The target is the ribonuclease E inhibitor RraB from Novosphingobium umbonatum.

Target sequence: MLLNYLPTFSGSQGVIMTALDENMVMLREWIEDGLDPSQPTVIDFIHSFHNADDADGFAQAAISIGYEAIAYEPVDEEGIWEVVASCIITPTCDAVTAVEEDLEALALDFDGDSEGWHLPEV

Starting minibinder: EMTDRERFARRVIFRMIYAARQGNKKSYLRYLELFKRNFPDVEYYQEGDYIFFRLAGKLLRVNLEKLQ

Co-folded model of the target and the binder:
Amino acid sequence: MLLNYLPTFSGSQGVIMTALDENMVMLREWIEDGLDPSQPTVIDFIHSFHNADDADGFAQAAISIGYEAIAYEPVDEEGIWEVVASCIITPTCDAVTAVEEDLEALALDFDGDSEGWHLPEV
Amino acid sequence: EMTDRERFARRVIFRMIYAARQGNKKSYLRYLELFKRNFPDVEYYQEGDYIFFRLAGKLLRVNLEKLQ
Repeated sequence: MLLNYLPTFSGSQGVIMTALDENMVMLREWIEDGLDPSQPTVIDFIHSFHNADDADGFAQAAISIGYEAIAYEPVDEEGIWEVVASCIITPTCDAVTAVEEDLEALALDFDGDSEGWHLPEV
Repeated sequence: EMTDRERFARRVIFRMIYAARQGNKKSYLRYLELFKRNFPDVEYYQEGDYIFFRLAGKLLRVNLEKLQ
């Protein structure tokens, strides 16, 4: 499944693998595992931050615009702080990519990064 | 500043974190094997119930307690 989605960087056809291309591959793998792409689906978008204050700031900002967000703390102060922002969308490649990019732009205000996405296990 | 390769490695580590948090040992092991295959140069070690990855000057931790 996801073990096969790692192309070499800067592939031989001269095309850098885009977020859209990566999301298309990942979405195909989830559909093969039973995702119904015609149904609204909860998707968890993962983000990382350099400190707790920035992670909290992003989480609050994401909540203010309609996401659910959960901040996770590392055990030590030198680790990476994670925020998972969640929403319900019909999981087309375009829709997932649009949300991922919107949250990435928001994360930049807090010096954060987008770390991909995952479906919850339920 | 991270390279694209390093960014990808970090995203695989976050998938391990997600799977481990869910207690999904099968997915965790799949992501770990993917990581080892593609990033053999990235130092990692296990200490107790945690596995640590040293990447791009940061230490990323995966909590393995739910996979026991």

All structures here are modeled, and every effect on binding is a prediction rather than a measurement.

Round 1 makes Asn63Pro in the binder's third strand, where the asparagine has no lasting contact with the target. Against the starting design, which is the first parent, the mutation is computed to be strongly unfavorable. The binder can no longer be placed reliably. Proline lacks a backbone amide hydrogen and may disturb the strand.

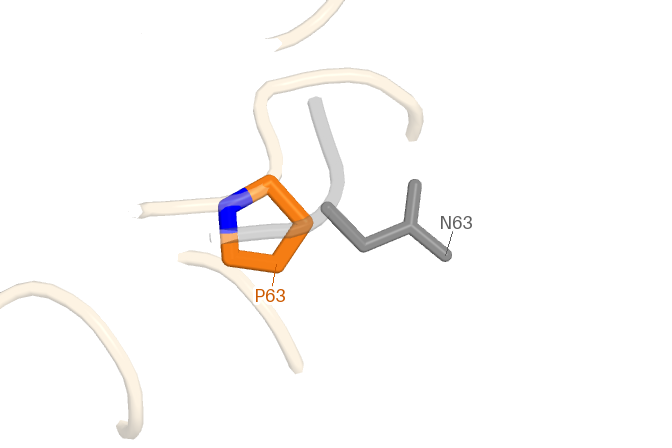
Asn63Pro is shown with the old side chain gray and the new one orange; target residues, blue in close-ups, are too distant to appear. Throughout, dashed lines are the polar contacts of just the one model drawn; the discussion ignores those that don't recur across predictions.

Round 2 combines Arg10Glu+Arg21Lys in the first helix. Arg10 forms salt bridges with target Asp113 and Glu115, while Arg21 lies against target Tyr72 and pairs with Glu82. The combination is computed to be highly unfavorable, and no dependable binding mode emerges. A glutamate facing acidic residues is the likelier cause, though the two mutations are not separated.

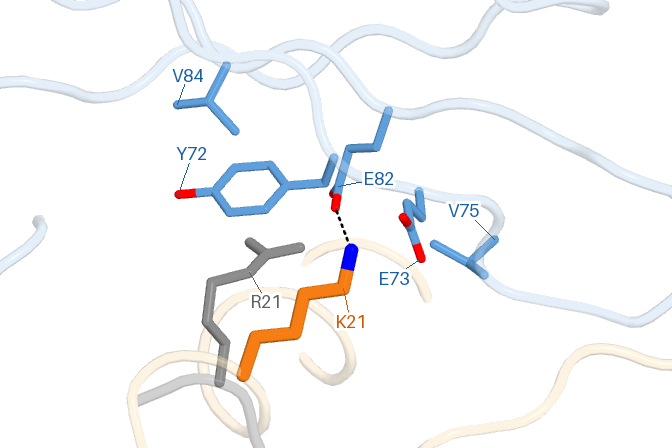
Arg21Lys is shown with target Tyr72, Glu73, Val75, Glu82 and Val84.

Round 3 tries Phe14Met, replacing a first-helix ring that rests against target Ile46, Ser48, Glu82 and Glu115. The result is computed to be strongly unfavorable, with the binder's placement left uncertain. Methionine is also hydrophobic, but its narrow, flexible chain probably cannot cover the surface that a flat ring does.

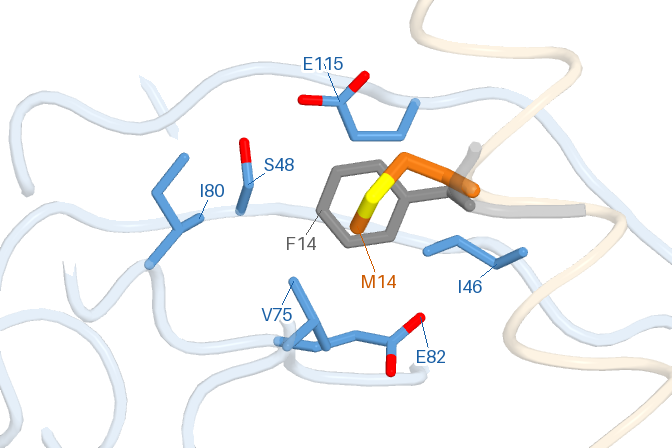
Phe14Met appears among target Ile46, Ser48, Ile80, Glu82 and Glu115.

In round 4, Ile17Val+Gln22Glu alters two first-helix residues: Ile17 grazes target Glu82, and Gln22 brushes target Pro120 and Glu121. This pair is computed to be very unfavorable. There is no trustworthy complex to inspect, but valine's poorer fit to a helix and the added acid near target Glu121 are both plausible costs.

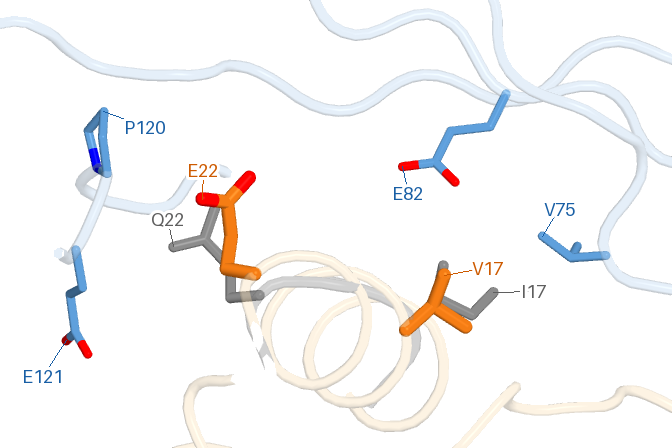
Ile17Val+Gln22Glu is drawn with target Val75, Glu82, Pro120 and Glu121.

Round 5 introduces Arg11Asn+Leu34Gln. Arg11, in the first helix, hydrogen bonds to the backbone of target Ser114 and lies along Glu115; Leu34, in the second, meets target Leu6. Together the mutations are computed to be strongly unfavorable, and the binding mode becomes unclear. Asparagine may be too short to reach that backbone, and glutamine gives up a hydrophobic surface. Either could be responsible.

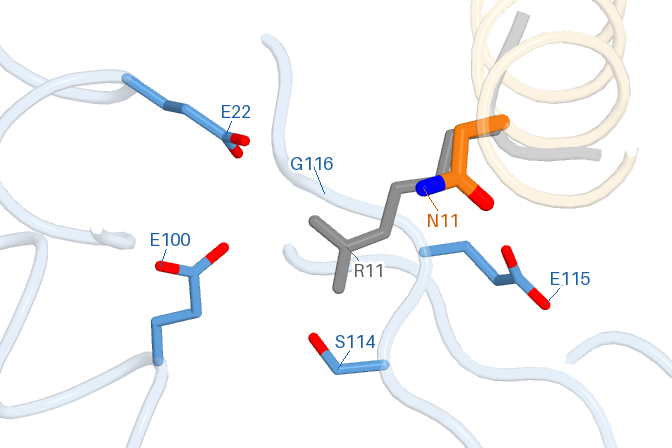
Arg11Asn is shown near target Glu22, Ser114, Glu115 and Gly116.

Round 6 makes Ile17Gln alone, at the position that lightly contacts target Glu82. It is computed to be unfavorable by a wide margin, yielding no reliable complex. So faint a contact does not explain the loss; isoleucine may matter more for the binder's own packing.

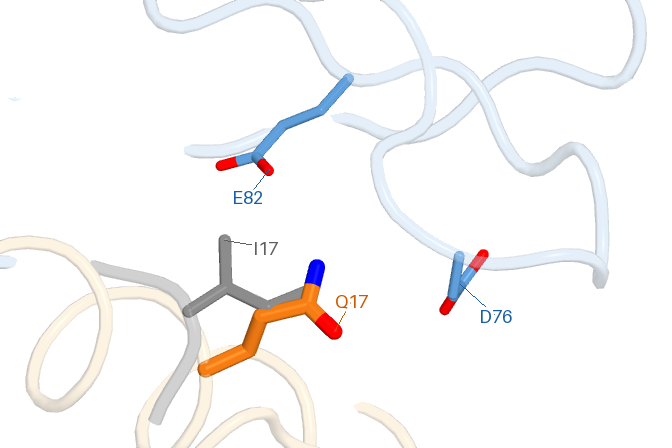
Ile17Gln appears with target Asp76 and Glu82.

Round 7 tests Arg15Leu+Arg21Asn in the first helix. Arg15 leans on target Met26 and hydrogen bonds to the backbone of Trp117, and Arg21 engages target Tyr72 and Glu82. The change is computed to be highly unfavorable. The new contacts cannot be read with confidence, but leucine's side chain cannot donate a hydrogen bond and asparagine cannot form a salt bridge, so both may contribute.

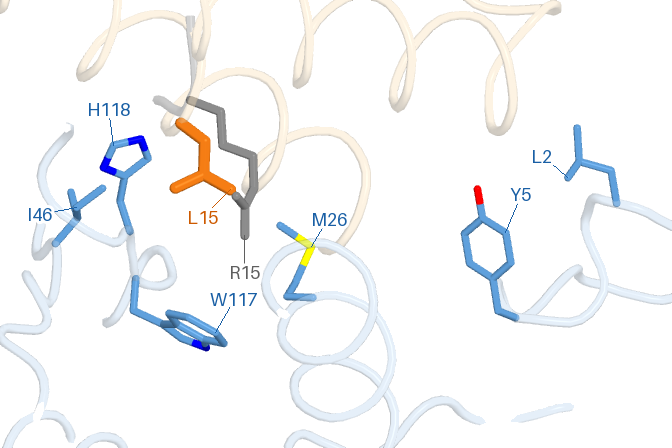
Arg15Leu is drawn with target Met26, Ile46, Trp117 and His118.

Round 8 pairs Phe14Tyr+Tyr50Arg. Phe14 sits against target Ile46, Ser48, Glu82 and Glu115, whereas Tyr50, in the second strand, has no consistent target partner. The pair is computed to be strongly unfavorable, so the starting design remains the parent. With the variant's placement uncertain, a crowded hydroxyl at binder position 14 and a disturbed sheet are only possibilities.

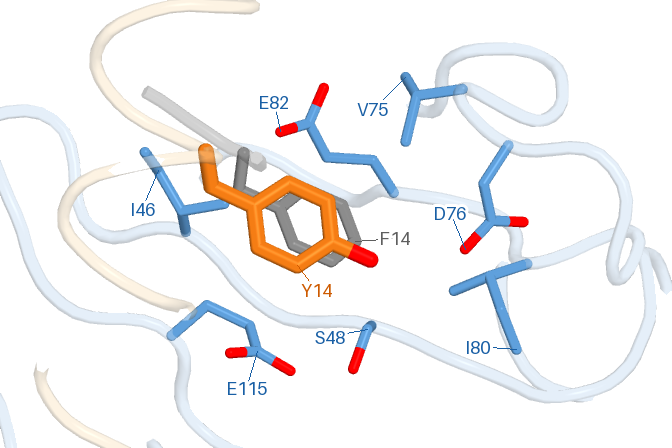
Phe14Tyr is shown among target Ile46, Ser48, Ile80, Glu82 and Glu115.

Round 9 makes Arg21Lys+Asn38Asp. Arg21 contacts target Tyr72 and Glu82, and Asn38, in the second helix, makes no regular contact. This combination is computed to be favorable and becomes the parent. Lys21 keeps the salt bridge to Glu82 but leaves Tyr72, and Asp38 stays out of the interface.

The binder also shifts on the target. Its Phe8 gains packing against target Met17, Glu22 and Met26, while its Arg5 loses target Phe9, its Arg10 loses target Asp113 and its Phe14 loses target Ile46. The new seating may account for the gain, which cannot be assigned to either mutation alone. Lysine's acceptance here points further toward Arg10Glu as the problem in round 2.

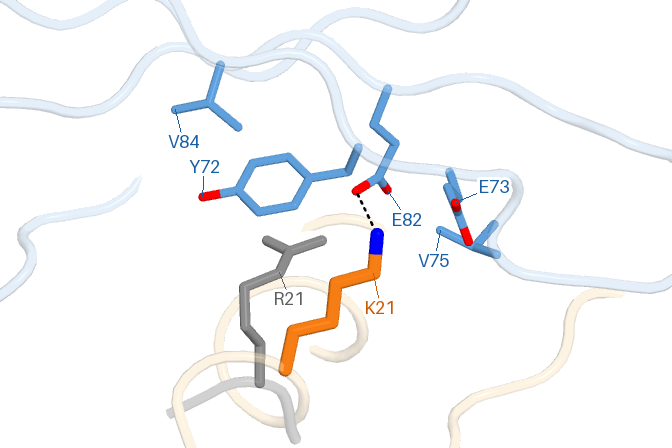
Arg21Lys appears beside target Tyr72, Val75, Glu82 and Val84.

Round 10 applies Arg11Ser+Lys58Arg to this parent. Arg11 now forms a salt bridge with target Glu22, bonds to the Ser114 backbone and runs along Glu115 and Gly116. Binder Lys58, in the third strand, has no stable partner. The outcome is computed to be strongly unfavorable, with no well-defined complex. Serine has neither arginine's reach nor its charge, and since round 5 also removes Arg11, that loss is the likelier cause.

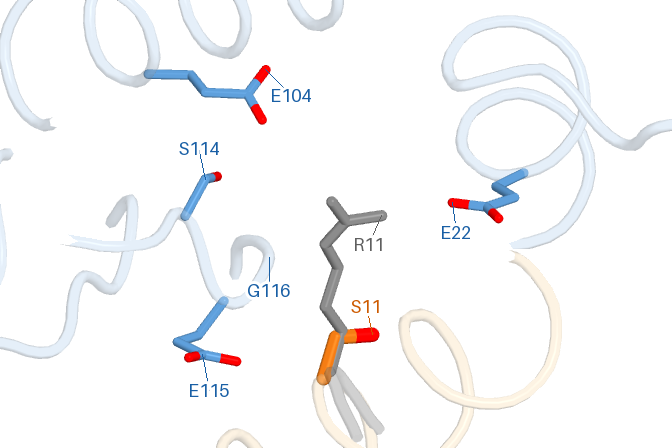
Arg11Ser is drawn with target Glu22, Glu104, Ser114, Glu115 and Gly116.

Round 11 tries Ile17Val+Leu59Glu. Ile17 just reaches target Glu82, and Leu59, in the third strand, just reaches target Glu78. The mutations are computed to be unfavorable. Both contacts remain marginal and do not explain the result, although weaker internal packing or an extra acid near Glu78 might.

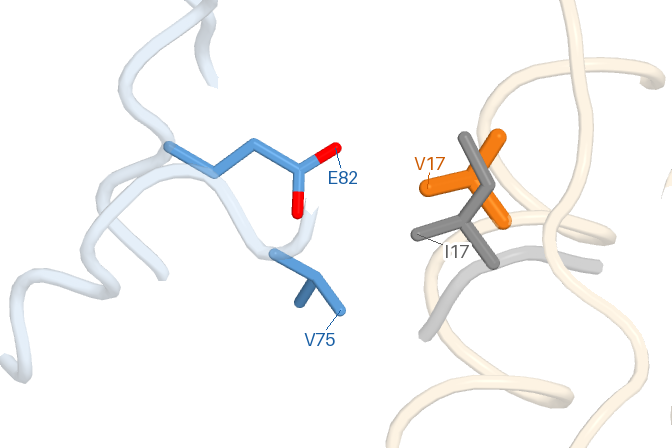
Ile17Val is shown with target Val75 and Glu82.

Round 12 repeats Asn63Pro on the current parent, where the asparagine still makes no persistent contact. It is computed to be unfavorable. Pro63 does meet target Val75, but that small hydrophobic contact probably cannot repay the cost of a proline in a strand.

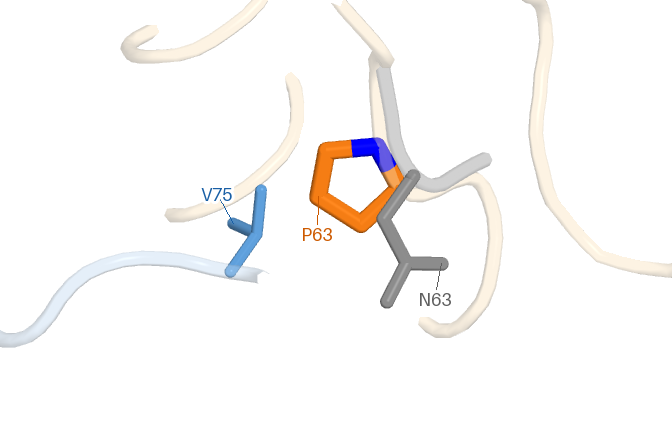
Asn63Pro appears next to target Val75.

In round 13, Arg10Ser replaces an arginine that lies against target Glu115 and pairs with its charge. This single mutation is computed to be highly unfavorable. Ser10 scarcely reaches Glu115, which suggests that the long, positive side chain is a major support of the interface.

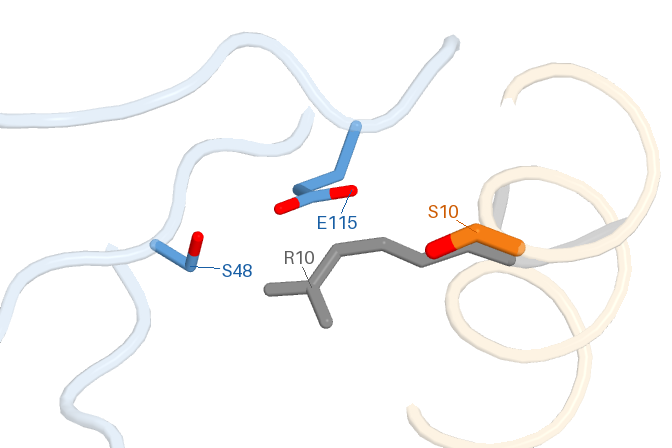
Arg10Ser is drawn with target Ser48 and Glu115.

Round 14 takes Phe14Tyr by itself. In this parent the ring contacts target Ser48, Ile80, Glu82 and Glu115. Adding the hydroxyl is computed to be unfavorable. Tyr14 loses Ile80 and retains the other partners. Taken with the methionine result, this suggests a site suited to a ring with no polar tip.

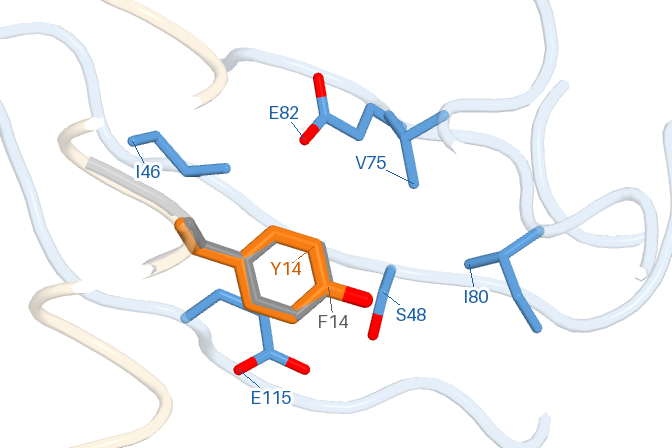
Phe14Tyr is shown with target Ser48, Val75, Ile80, Glu82 and Glu115.

Round 15 combines Arg10Glu+Gln22Lys. Arg10 holds its salt bridge to target Glu115, and Gln22 now skims target Tyr72. The pair is computed to be strongly unfavorable. Lys22 gains a hydrogen bond to Tyr72, and binder Lys26 gains a salt bridge to target Asp33, but Glu10 puts a negative charge close to Glu115. Trading attraction for repulsion there probably outweighs the additions, consistent with the cost of Arg10Ser.

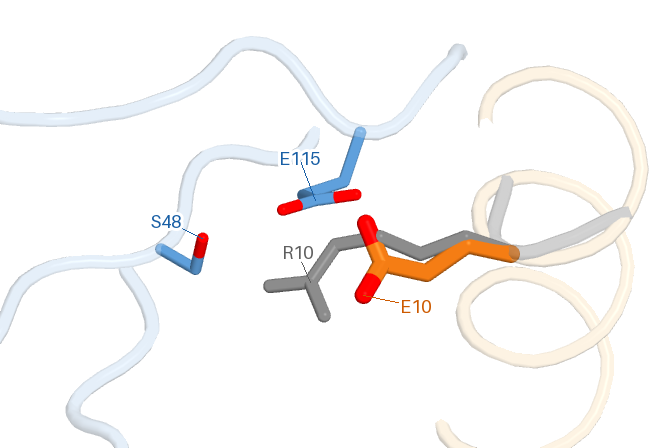
Arg10Glu appears with target Ser48 and Glu115.

Round 16 introduces Asn24Ser+Leu34Phe. Asn24, in the loop after the first helix, has a glancing contact with target His118, and Leu34 now rests on target Met26 and Glu29. The change is computed to be favorable, and both mutations pass into the parent. Ser24 hydrogen bonds to target Glu121, while Phe34 keeps leucine's partners and adds target Val25. The larger ring plausibly covers more of that target helix, though this round cannot divide the credit.

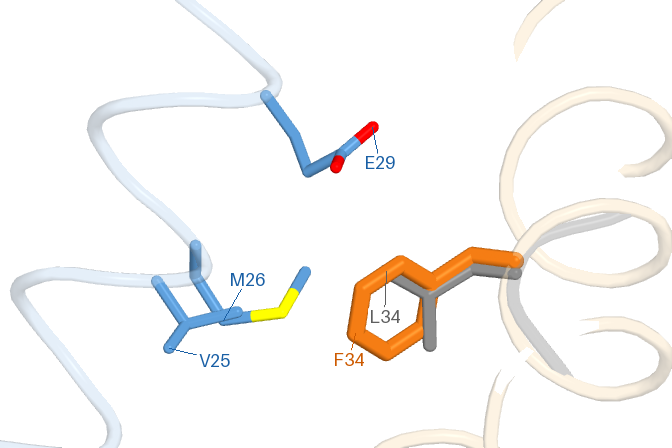
Leu34Phe is drawn against target Val25, Met26 and Glu29.

Round 17 makes Glu1Pro at the binder's N-terminus, which has no sustained contact with the target. The effect is computed to be about neutral, and the parent is kept. Pro1 finds no partner either, as might be expected at a chain end. Elsewhere, binder Arg61 settles against target Asp76, and binder Phe8 loses its contact with target Val25.

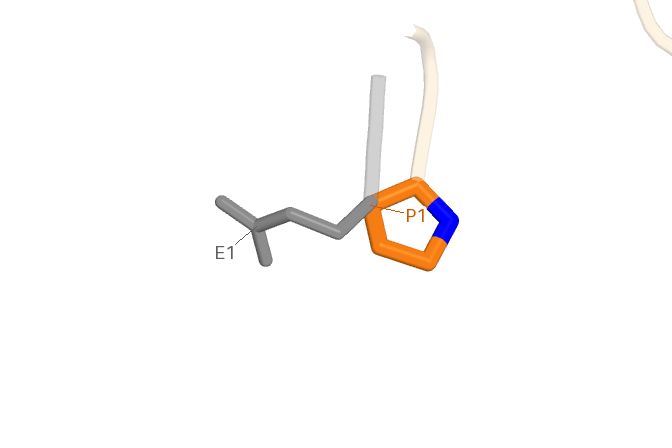
Glu1Pro is shown with no target residue near enough to draw.

Round 18 tests Ser24Met+Glu43Asp. Ser24 bonds to target Glu121, and Glu43, in another binder loop, does not regularly engage the target. These mutations are computed to be roughly neutral and are not carried forward. Met24 exchanges the hydrogen bond for packing against target His118. Binder Lys26 now bonds to the backbone of target Val122, and binder Ser27 meets target Glu121, so the gains and losses may cancel.

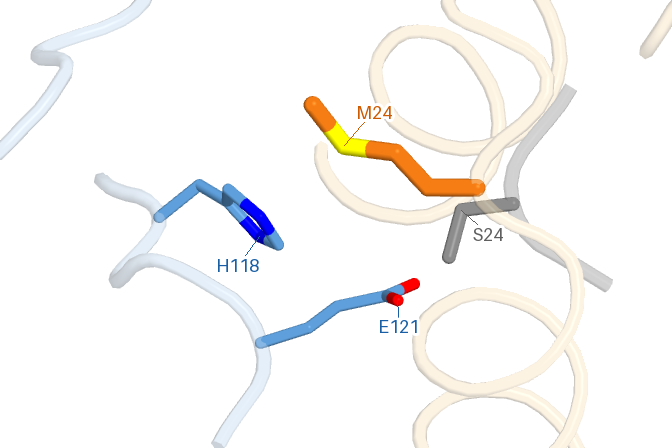
Ser24Met appears with target His118 and Glu121.

Round 19 makes Ser24Asp, again replacing the serine that bonds to target Glu121. The mutation is computed to be favorable and is adopted. Asp24 loses that bond and only brushes target His118, while binder Arg61 gains packing against target Asp76. The same Arg61 contact appears in round 17 without a net benefit, so the contacts do not readily explain this result. Aspartate may instead help shape the binder's loop.

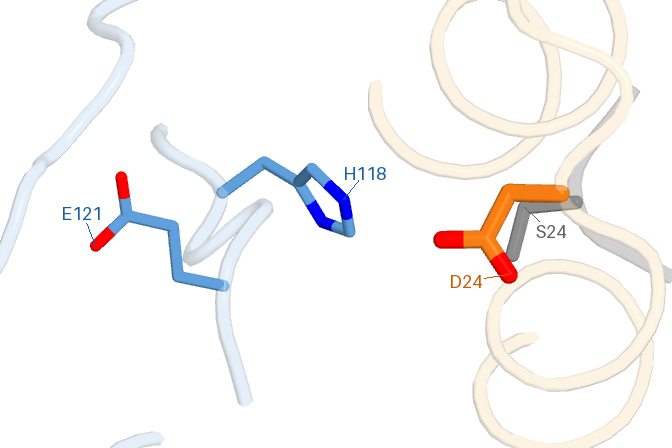
Ser24Asp is drawn with target His118 and Glu121.

The best design overall is the one from round 19. It carries Arg21Lys+Asn24Asp+Leu34Phe+Asn38Asp relative to the start, is computed to be far more favorable, and has a confidently modeled interface.

Final sequence: EMTDRERFARRVIFRMIYAAKQGDKKSYLRYLEFFKRDFPDVEYYQEGDYIFFRLAGKLLRVNLEKLQ

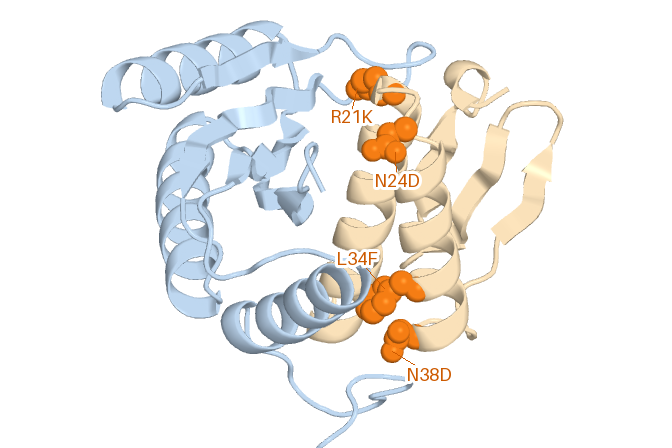
The whole final complex shows the target in pale blue and the binder in pale orange, with side chains that differ from the start as orange spheres.

The predictions favor a binder that meets this acidic target with long, positive side chains interspersed with aromatic rings, chiefly along its first helix. Binder Arg10 pairs with target Glu115, and binder Phe14 fits against target Ser48, Ile80, Glu82 and Glu115; single mutations support both choices. Binder Arg11 reaches target Glu22 and the Ser114 backbone, and binder Arg15 reaches the target's Trp117 backbone. Arginine appears preferred at both, though the evidence comes from paired mutations. Binder position 21 suits a positive charge facing target Glu82, and lysine suffices.

The modeled interface also sets binder Phe8, Tyr31 and Phe34 around target Met26, and binder Tyr18 against target Ile46, Tyr72, Val84 and His118, with a hydrogen bond to Asp44. Further out, binder Arg30 and Arg37 pair with target Asp33 and Glu29, respectively, binder Arg61 pairs with target Asp76 and Glu78, and binder Tyr50 hydrogen bonds to Asp76. These roles rest mainly on the final model, since none of these residues is mutated alone. At binder position 24, aspartate is the most favorable residue tried.

The predictions argue against shortening or reversing the charged side chain at binder position 10, replacing Phe14 with methionine or tyrosine, and putting proline at position 63. They also favor keeping binder Ile17, despite its minimal contact with the target. Added acids fit at binder positions 24 and 38, which have little or no target contact, but are best kept from pointing directly at the target's carboxylates.